# Nanobody recognition of a glycolipid-binding domain

The target was a glycolipid-binding domain-containing protein from the bacterial family Phyllobacteriaceae. Its binding site spanned strands and loops, mixing acidic side chains with aromatic and aliphatic ones.

Target sequence: MQLFAGNKTLRWQSWDGAGLEHCVIRSEGLDFLAEGVIVAPTAAKPFACRYALRFDSAWHTQSLSVAVIGEERSLLLVMDAKGRWLSSSVPVMELDYALAPDLSASALTNTLAIRRLNLAEGKSADIETAYVDLPDIAVSADPQRYTCLKKGSLYLYQSRDSDFQSEIEVDADGFVVTYPGLFRRLI

Starting binder, a 126-residue nanobody (VHH): EVQLVESGGGLVQAGDSLRLSCTASGRSLSSLLTAWFRQAPGKEREFVSVIKNSTGSTDYADSVRGRFSISADSAKNTVYLQMNSLKPEDTAVYYCAVGYKPFWFLFPSEDAYLHWGQGTQVTVSS

Folding the sequences together gives this model.
């Protein structure tokens, strides 16, 4: 797929080959809109959702909306002018230090942290994200650490509340190419 | 790294109850997804139940819903599976397993879980 002025199409497959995420990013004035669909890989408890993520040219998130197909629950998180996350116009104080959203089952949202942090090679940062757990649509602060191993291509993700870590390969724009065990890029 | 030990298996009669334990060492379960799977002779391993230790949220396979109950005791770093109204078809080796947050969305699939116990045998006679 050719990249046009502000338009980009991305598709990831789940590691087992059974799930997909399809995402289109386009310009929205000076800002960007990423719209995506996730088809979860598990046959025993399948779900699908759609999301819309708005962010500016500096990778600051403006809003995230998520809806699970066939269920009444949805989520709209909005960043206010003071840098606070709001849900239904009410500040979510647990998220006061969250840098960016982290949507479970999505490979897109890792790019927000990577690009926002803009780490030099060999440097690390401790952050929190606004973690959205699908399909339940449960939101919490998630403590994480990113390390730039190779600028523009390889980043170490570490959980700060467990011993999990993974080396995430990204393309030149910071979009995931390989997240071992979770996602691989198709387009 | 986390290590898991299951216990509480045994031989029981149909209609009986049994409680399995999964005790972790090396890492607290409090931030993990903990699940039970089972494997009957000659069959593939199948999902039984899951608990998200941080919230207490649970889910169950349809074949055990209403009969089995999963719970956690964070002080003992242990997850339990209470099995009521046992049937001969519940006969299997029962495994506990844990998964990290990025993998949680896979949870009924074995792919959600990176560490597994060695299993405990449950046999239900008719």
């Amino acid at each position: 797929m050719q990249l046009f002025a502000g338009n980009k199409t991305l598709r990831w497959q789940s590691w087992d080959g059974a799930g997909l995420e399809h995402c289109v990013i386009r310009s929205e004035g000076l800002d960007f809109l990423a719209e995506g669909v996730i088809v979860a890989p598990t046959a025993a408890k399948p779900f699908a959702c759609r999301y819309a993520l708005r962010f500016d040219s500096a990778w600051h998130t403006q809003s995230l909306s998520v809806a699970v197909i066939g269920e009444e629950r949805s989520l709209l998180l909005v960043m206010d002018a003071k840098g606070r996350w709001l849900s239904s116009s009410v500040p979510v104080m647990e998220l006061d230090y969250a840098l960016a959203p982290d949507l479970s089952a999505s490979a897109l949202t890792n790019t927000l942290a990577i690009r926002r942090l803009n780490l030099a090679e060999g440097k690390s940062a401790d952050i929190e994200t606004a973690y959205v757990d699908l399909p339940d649509i449960a939101v919490s602060a998630d403590p994480q650490r990113y390390t730039c191993l190779k600028k523009g291509s390889l980043y170490l993700y570490q959980s700060r509340d467990s011993d999990f870590q993974s080396e995430i390969e990204v393309d030149a724009d910071g979009f995931v190419v390989t997240y071992p065990g979770l996602f691989r890029r198709l387009i | 790294e986390v290590q898991l030990v299951e216990s509480g298996g045994g031989l029981v009669q149909a209609g009986d109850s049994l409680r399995l334990s999964c005790t972790a060492s090396g890492r607290s379960l409090s931030s993990l997804l903990t699940a039970w799977f089972r494997q009957a002779p000659g069959k593939e391993r199948e999902f039984v139940s899951v608990i998200k230790n941080s919230t207490g949220s649970t889910d169950y396979a349809d074949s055990v819903r209403g009969r089995f109950s999963i719970s956690a005791d964070s002080a003992k770093n242990t997850v339990y599976l209470q099995m009521n109204s046992l049937k001969p078809e519940d006969t299997a080796v029962y495994y506990c397993a844990v998964g990290y947050k990025p993998f949680w969305f896979l949870f009924p699939s074995e792919d959600a879980y990176l560490h597994w116990g060695q299993g405990t045998q449950v046999t239900v006679s008719s």

Residues are numbered sequentially along each chain, not by an antibody scheme. All structures and effects described here were predicted by computation, and none was tested experimentally.

In the starting complex, the binder's CDR3 loop laid Tyr100, Pro102 and Phe103 against the target's Phe164, while Lys101 paired with the target's Asp142 and Asp161. CDR1 met the target loop from Asp161 to Asp163, and CDR2 reached Asp133, Asp136 and Lys45. Each design was made from, and compared with, the best one so far, called the parent sequence.

## 1. K52H, F103R, F105Y and F107Q

With K52H, F103R, F105Y and F107Q, the predicted affinity of the binder fell sharply. In the parent, CDR2's Lys52 formed salt bridges with the target's Asp133 and Asp136. In CDR3, Phe103 rested on the target's Phe164, Gly181 and Leu182, Phe105 on Pro41, Ala105, Leu182 and Phe183, and Phe107 on Lys45. The variant could not be placed reliably. Weakening a positive charge and making the rings' positions more polar could each have contributed.

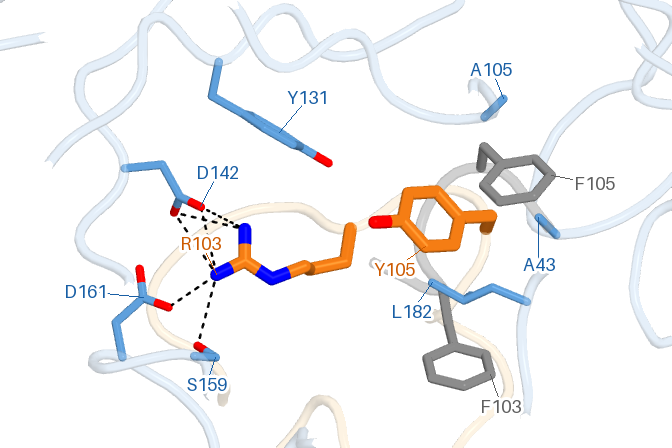
F105Y and F103R near target residues including Ala105, Tyr131 and Leu182, with old side chains gray, new ones orange and the target's residues blue. Each close-up shows one of several predicted models, with close polar atoms joined by dashes; the text goes by what most predictions agree on, which may be fewer bonds.

## 2. D59G, F105I and P108G

The variant with D59G, F105I and P108G had far lower predicted affinity than the parent sequence. The binder's Asp59, in CDR2, had paired with the target's Lys45, and its Pro108 had lain against Thr42, Ala44 and Lys45. No dependable binding geometry emerged. The glycines removed those side chains and may have loosened their loops, while isoleucine was a smaller, branched replacement for Phe105.

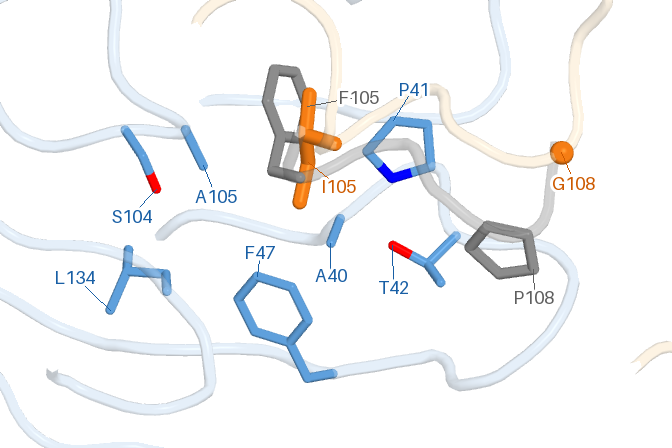
F105I and P108G with the target's Pro41, Thr42, Ala105 and Leu134.

## 3. K101A, F105P, L106A and F107Y

K101A, F105P, L106A and F107Y on the binder sent predicted binding far below that of the parent sequence. Besides its salt bridges, Lys101 had leaned on the target's Tyr131, and Leu106 had touched the target's Pro41. The new complex was too uncertain to interpret. Lost charge and lost nonpolar surface in CDR3 were both plausible causes.

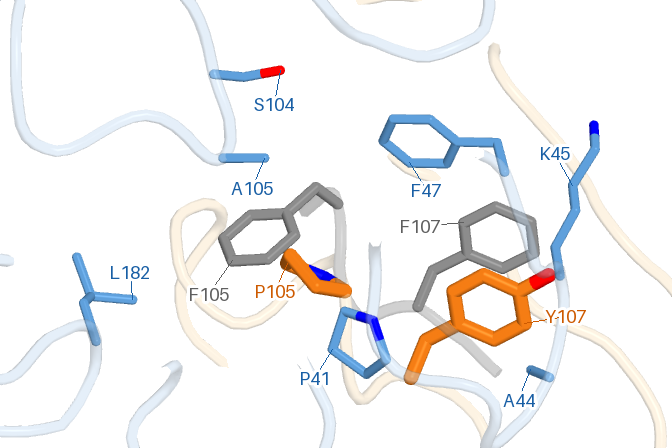
F105P and F107Y with the target's Pro41, Lys45, Ala105 and Leu182.

## 4. F105N

The binder carrying F105N alone was predicted to underperform the parent sequence by a wide margin, again without a trustworthy placement. Short, polar asparagine probably could not cover the nonpolar patch formed by the target's Pro41, Ala105, Leu182 and Phe183. This single swap suggested that the starting design relied heavily on that contact.

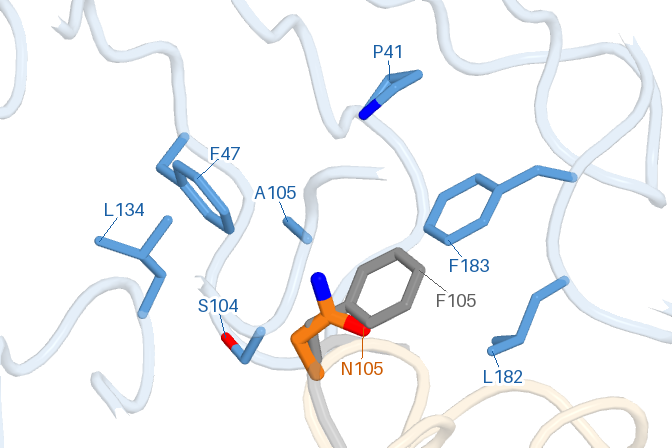
F105N with the target's Pro41, Ala105, Leu182 and Phe183.

## 5. D59T, F103L and F107L

With D59T, F103L and F107L, modelled affinity dropped steeply. The binder's Thr59 touched the target's Ala44 but lacked the salt bridge to Lys45. Leu103 kept the target's Phe164 and Leu182 but lost Gly181, and Leu107 left Lys45 and only grazed Thr42 and Ala43. The binder's Tyr100 also lost a hydrogen bond to the target's Asp163. Scattered gains elsewhere apparently did not make up for these losses.

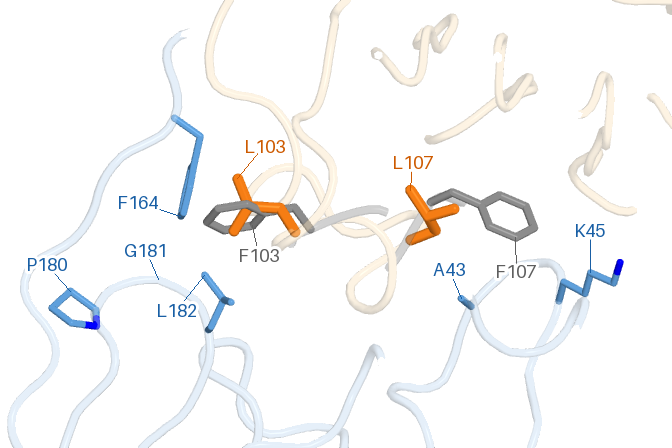
F103L and F107L with the target's Ala43, Lys45, Phe164 and Leu182.

## 6. D59E, F103G and F107Y

The design with D59E, F103G and F107Y had greatly decreased predicted affinity relative to the parent sequence. The binder's Glu59 touched the target's Lys45 without forming a salt bridge, and Tyr107 met Ala44 and hydrogen-bonded to the Lys45 backbone. Gly103 only brushed the target's Leu182. Uncovering the nonpolar surface beneath the former ring was a likely cost, though it was not tested separately.

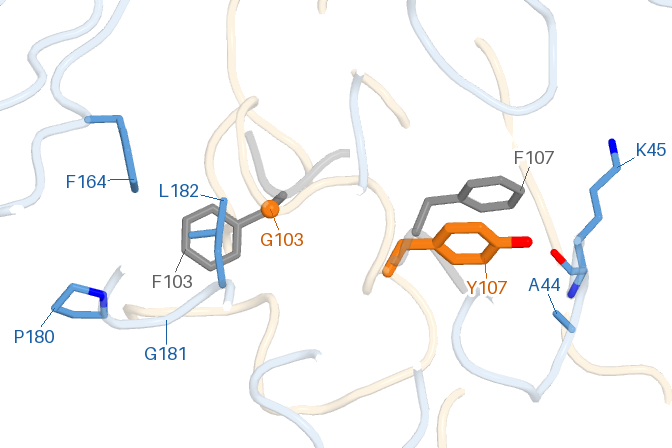
F103G and F107Y with the target's Ala44, Lys45, Phe164 and Leu182.

## 7. L32V, S57N and K101P

L32V, S57N and K101P left predicted binding far down on the parent sequence, with no reliable model of the complex. The binder's Leu32 (CDR1) and Ser57 (CDR2) had been only marginally in touch with the target's Ser162 and Asp136, respectively. Suspicion therefore fell on K101P. Proline has no charge to offer the target's Asp142 and Asp161, and its ring might have disturbed the backbone hydrogen bond to Tyr131.

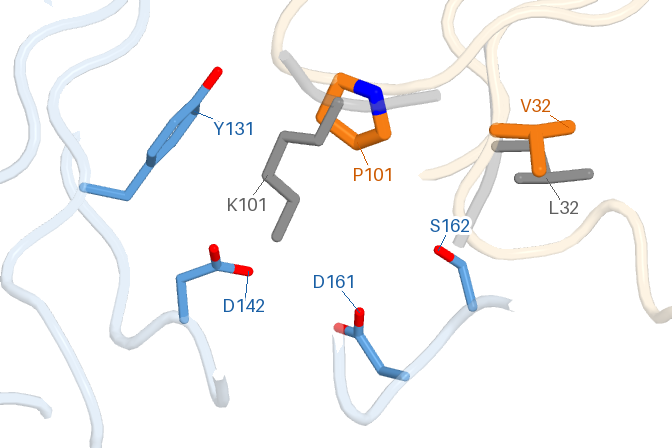
K101P and L32V with the target's Tyr131, Asp142, Asp161 and Ser162.

## 8. P102L

The binder carrying P102L was predicted to fall well short of the parent sequence. Leu102 kept proline's contact with the target's Phe164 and added Tyr157. However, the binder's Lys101 lost its packing on the target's Tyr131, Phe105 left Pro41, and the salt bridge from Asp59 to Lys45 broke. The extra nonpolar bulk seemed to have unsettled other contacts without offering enough in return.

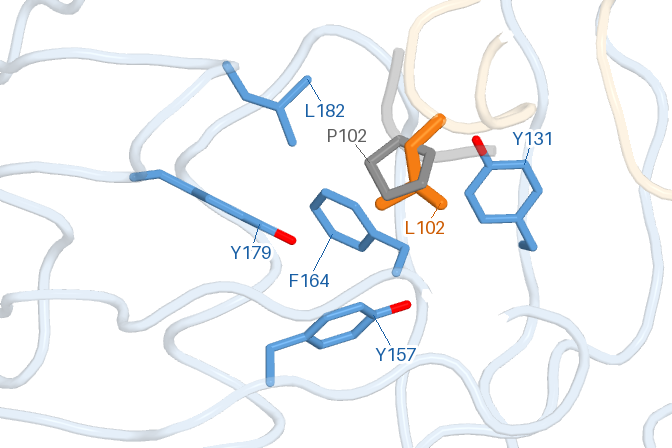
P102L with the target's Tyr131, Tyr157, Phe164 and Leu182.

## 9. S31G, P102R and F105Q

With S31G, P102R and F105Q, predicted affinity rose, and this design became the parent sequence. Where proline had touched only the target's Phe164, the binder's Arg102 formed salt bridges with the target's Asp102 and Asp142, hydrogen-bonded to Tyr157 and lay against Tyr131 and Leu182. Arginine suits such a site because its long stem can pack while its charged tip reaches the acids.

The binder's Gln105 kept the target's Pro41 and Ala105 but gave up Leu182 and Phe183, and Gly31 lost serine's hydrogen bond to the Asp161 backbone. Arg102 may have supplied an anchor that made Phe105 dispensable, but the swaps were not separated.

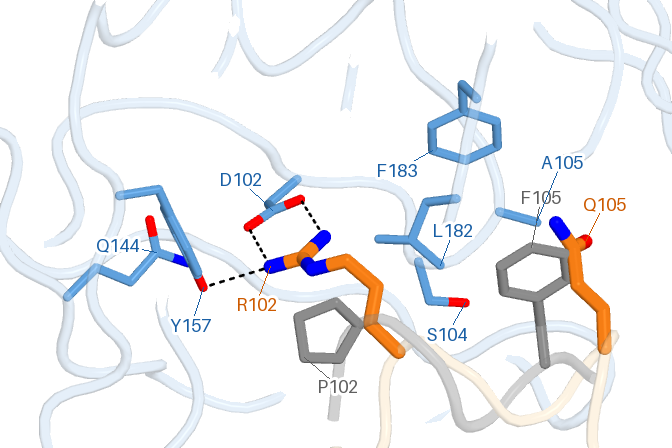
F105Q and P102R with the target's Asp102, Ala105, Tyr157 and Leu182.

## 10. F107P

The F107P variant had higher predicted affinity than the parent sequence and replaced it. The binder's Phe107 had by then been resting on the target's Ala44, whereas Pro107 lay against Asp16. The binder's Asp59 gained a contact with Ala44, while some contacts with the target's Ser162 and Asp163 disappeared. These exchanges did not clearly explain the gain. Proline may have helped by restricting CDR3 to a favorable shape.

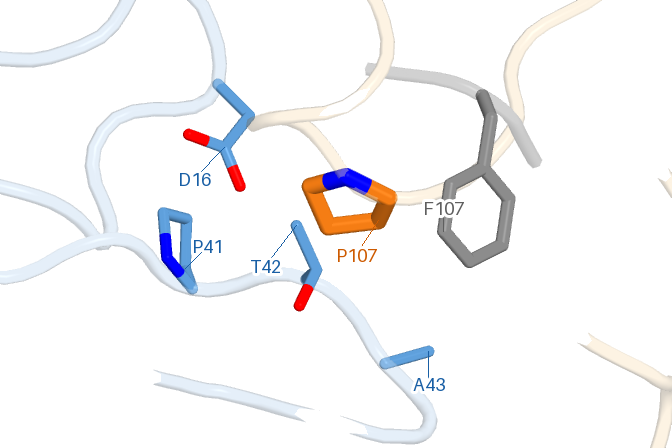
F107P, with the old binder laid onto the new pose, beside the target's Asp16, Pro41, Thr42 and Ala43.

## 11. R102P, Q105F, P107Y and S109R

R102P, Q105F, P107Y and S109R brought predicted binding far below that of the parent sequence. The binder shifted on the target, and Pro102 had only Phe164 in place of arginine's network. The binder's Phe105 regained the target's Pro41 and Phe183, Tyr107 left Asp16 to hydrogen-bond with Lys45, and Arg109, at a previously idle position, paired with Asp16. These additions apparently could not offset the loss of Arg102, Pro107 and some CDR2 contacts.

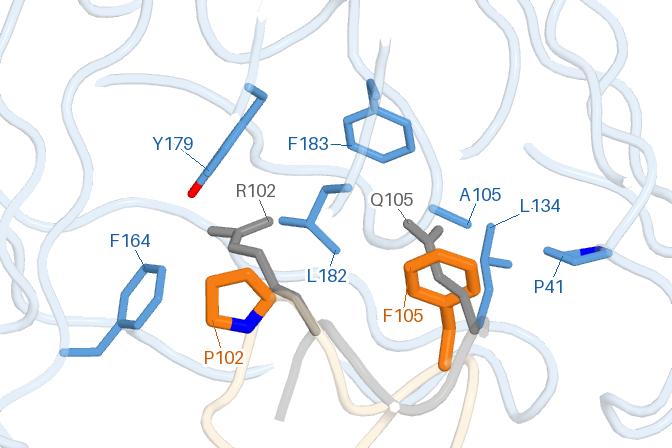
Q105F and R102P with the target's Pro41, Ala105, Phe164 and Phe183.

## 12. S54R

The binder carrying S54R roughly matched the parent sequence in predicted binding, and the swap was not kept. In CDR2, Ser54 had hydrogen-bonded to the target's Asp133. Arg54 lay against the target's Ser140 instead, while the binder's Lys52 gained a hydrogen bond to the Leu134 backbone. The exchange seemed about even, and the added charge formed no salt bridge despite the nearby acid.

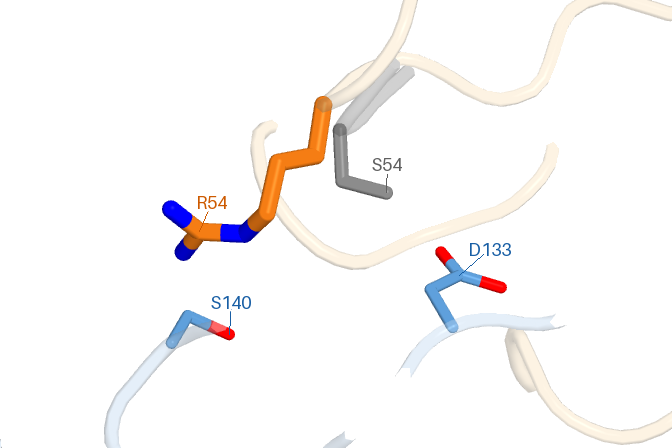
S54R with the target's Asp133 and Ser140.

## 13. Y100F, P107I and P108T

With Y100F, P107I and P108T, computed affinity fell substantially. The binder's Phe100 still lay against the target's Tyr157, Ser159 and Phe164, and added Ser162, but without a hydroxyl it lost the hydrogen bond to Tyr157. Ile107 touched the target's Ala44 rather than Asp16, and Thr108 made only glancing contact where proline had made no lasting one. The missing hydroxyl, a more flexible CDR3 or both could have been responsible.

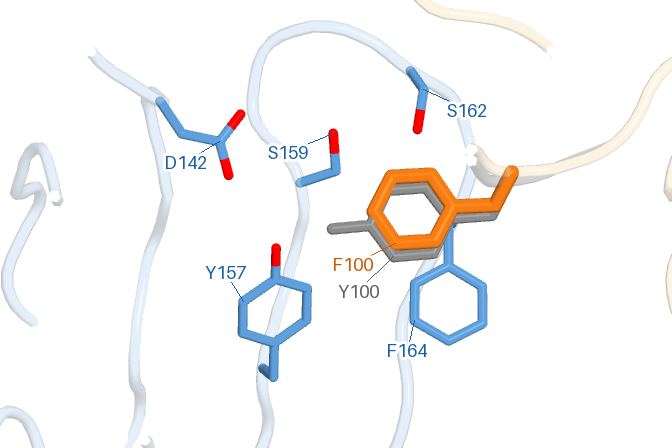
Y100F with the target's Tyr157, Ser159, Ser162 and Phe164.

## 14. S30I, L32Y, G99A and S109K

The variant with S30I, L32Y, G99A and S109K had increased predicted affinity and became the parent sequence. In CDR1, Tyr32 kept leucine's contact with the target's Ser162 and added hydrogen bonds to the backbone and side chain of Asp163, although the binder's Arg27 lost its salt bridge to that residue. Ile30 and Lys109 only skimmed the target's Asp161 and Asp16, respectively, and Ala99, like glycine, made no lasting contact. Tyrosine's ability to both pack and hydrogen-bond was the most visible explanation, though no design isolated it.

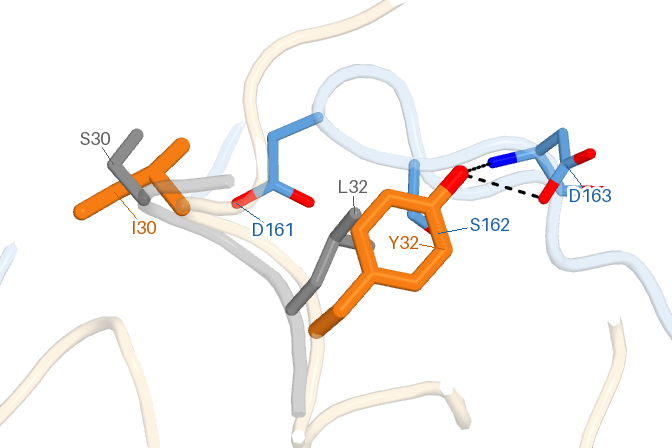
L32Y and S30I with the target's Asp161, Ser162 and Asp163.

## 15. S28A, Y100L and R102K

S28A, Y100L and R102K lowered predicted binding greatly, and the parent sequence was retained. The binder's Ala28, like serine before it, hardly reached the target's Asp161. Leu100 kept only the target's Phe164, losing Tyr157, Ser159 and Ser162. Lys102 preserved the salt bridge to the target's Asp102 and the packing on Tyr131 and Leu182, but lost Asp142 and Tyr157. Lysine's compact amino group probably could not span the partners of arginine's broad tip, although the losses at position 100 may have mattered as much.

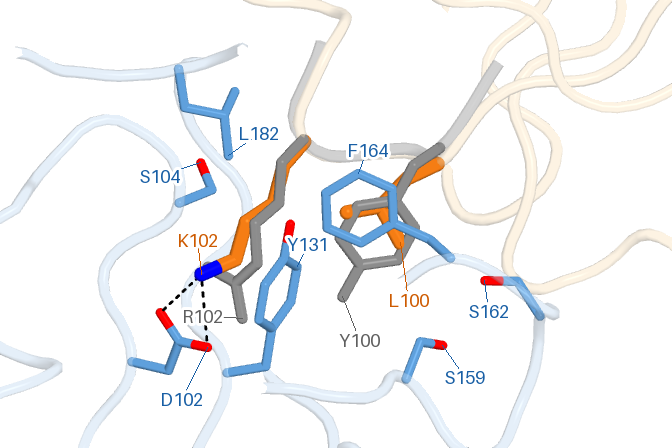
R102K and Y100L with the target's Asp102, Tyr131, Ser159 and Phe164.

## The best design

Design 14 was the best overall. It carried S30I, S31G, L32Y, G99A, P102R, F105Q, F107P and S109K, had a confidently modelled interface, and was predicted to bind far better than the starting nanobody.

Final sequence: EVQLVESGGGLVQAGDSLRLSCTASGRSLIGYLTAWFRQAPGKEREFVSVIKNSTGSTDYADSVRGRFSISADSAKNTVYLQMNSLKPEDTAVYYCAVAYKRFWQLPPKEDAYLHWGQGTQVTVSS

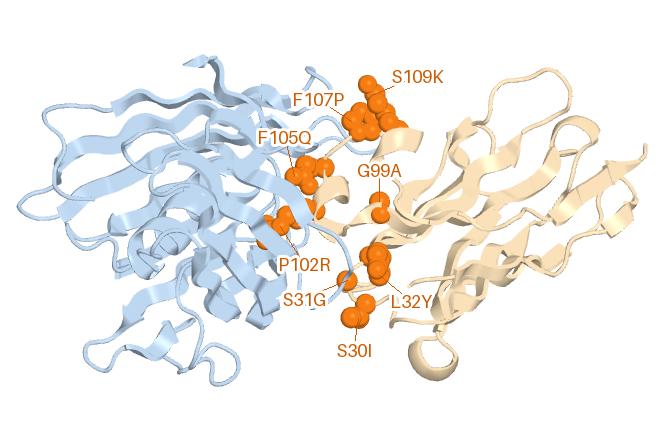
The whole final complex, with the target pale blue, the binder pale orange and side chains that differ from the start as orange spheres.

## What the target wants from a binder

The predictions favored an interface centered on binder positions 100 to 103. Tyr100 provided a ring and a hydroxyl for the target's Tyr157, and Phe103 covered Phe164, Gly181 and Leu182. Between them, Lys101 supplied positive charge for the target's Asp142 and Asp161, and Arg102 for Asp102 and Asp142. Most of these preferences were inferred from combined swaps.

Around this core, the models favored a hydrogen-bonding aromatic at binder position 32 for the target's Asp163, and retained Lys52 and the small hydroxyl side chains Ser54, Thr55 and Ser57 facing Asp133 and Asp136. Proline at binder position 107 was the only swap predicted to help on its own. Position 105 appeared to depend on context: asparagine was very costly in the starting design, yet glutamine was accommodated alongside Arg102.

The predictions argued against removing the binder's charge at 101, shrinking the rings at 100 and 103, or replacing Arg102, even with lysine. Added bulk or charge was not enough by itself, and the favored side chains were mostly those that could both pack against the target and reach a specific polar partner.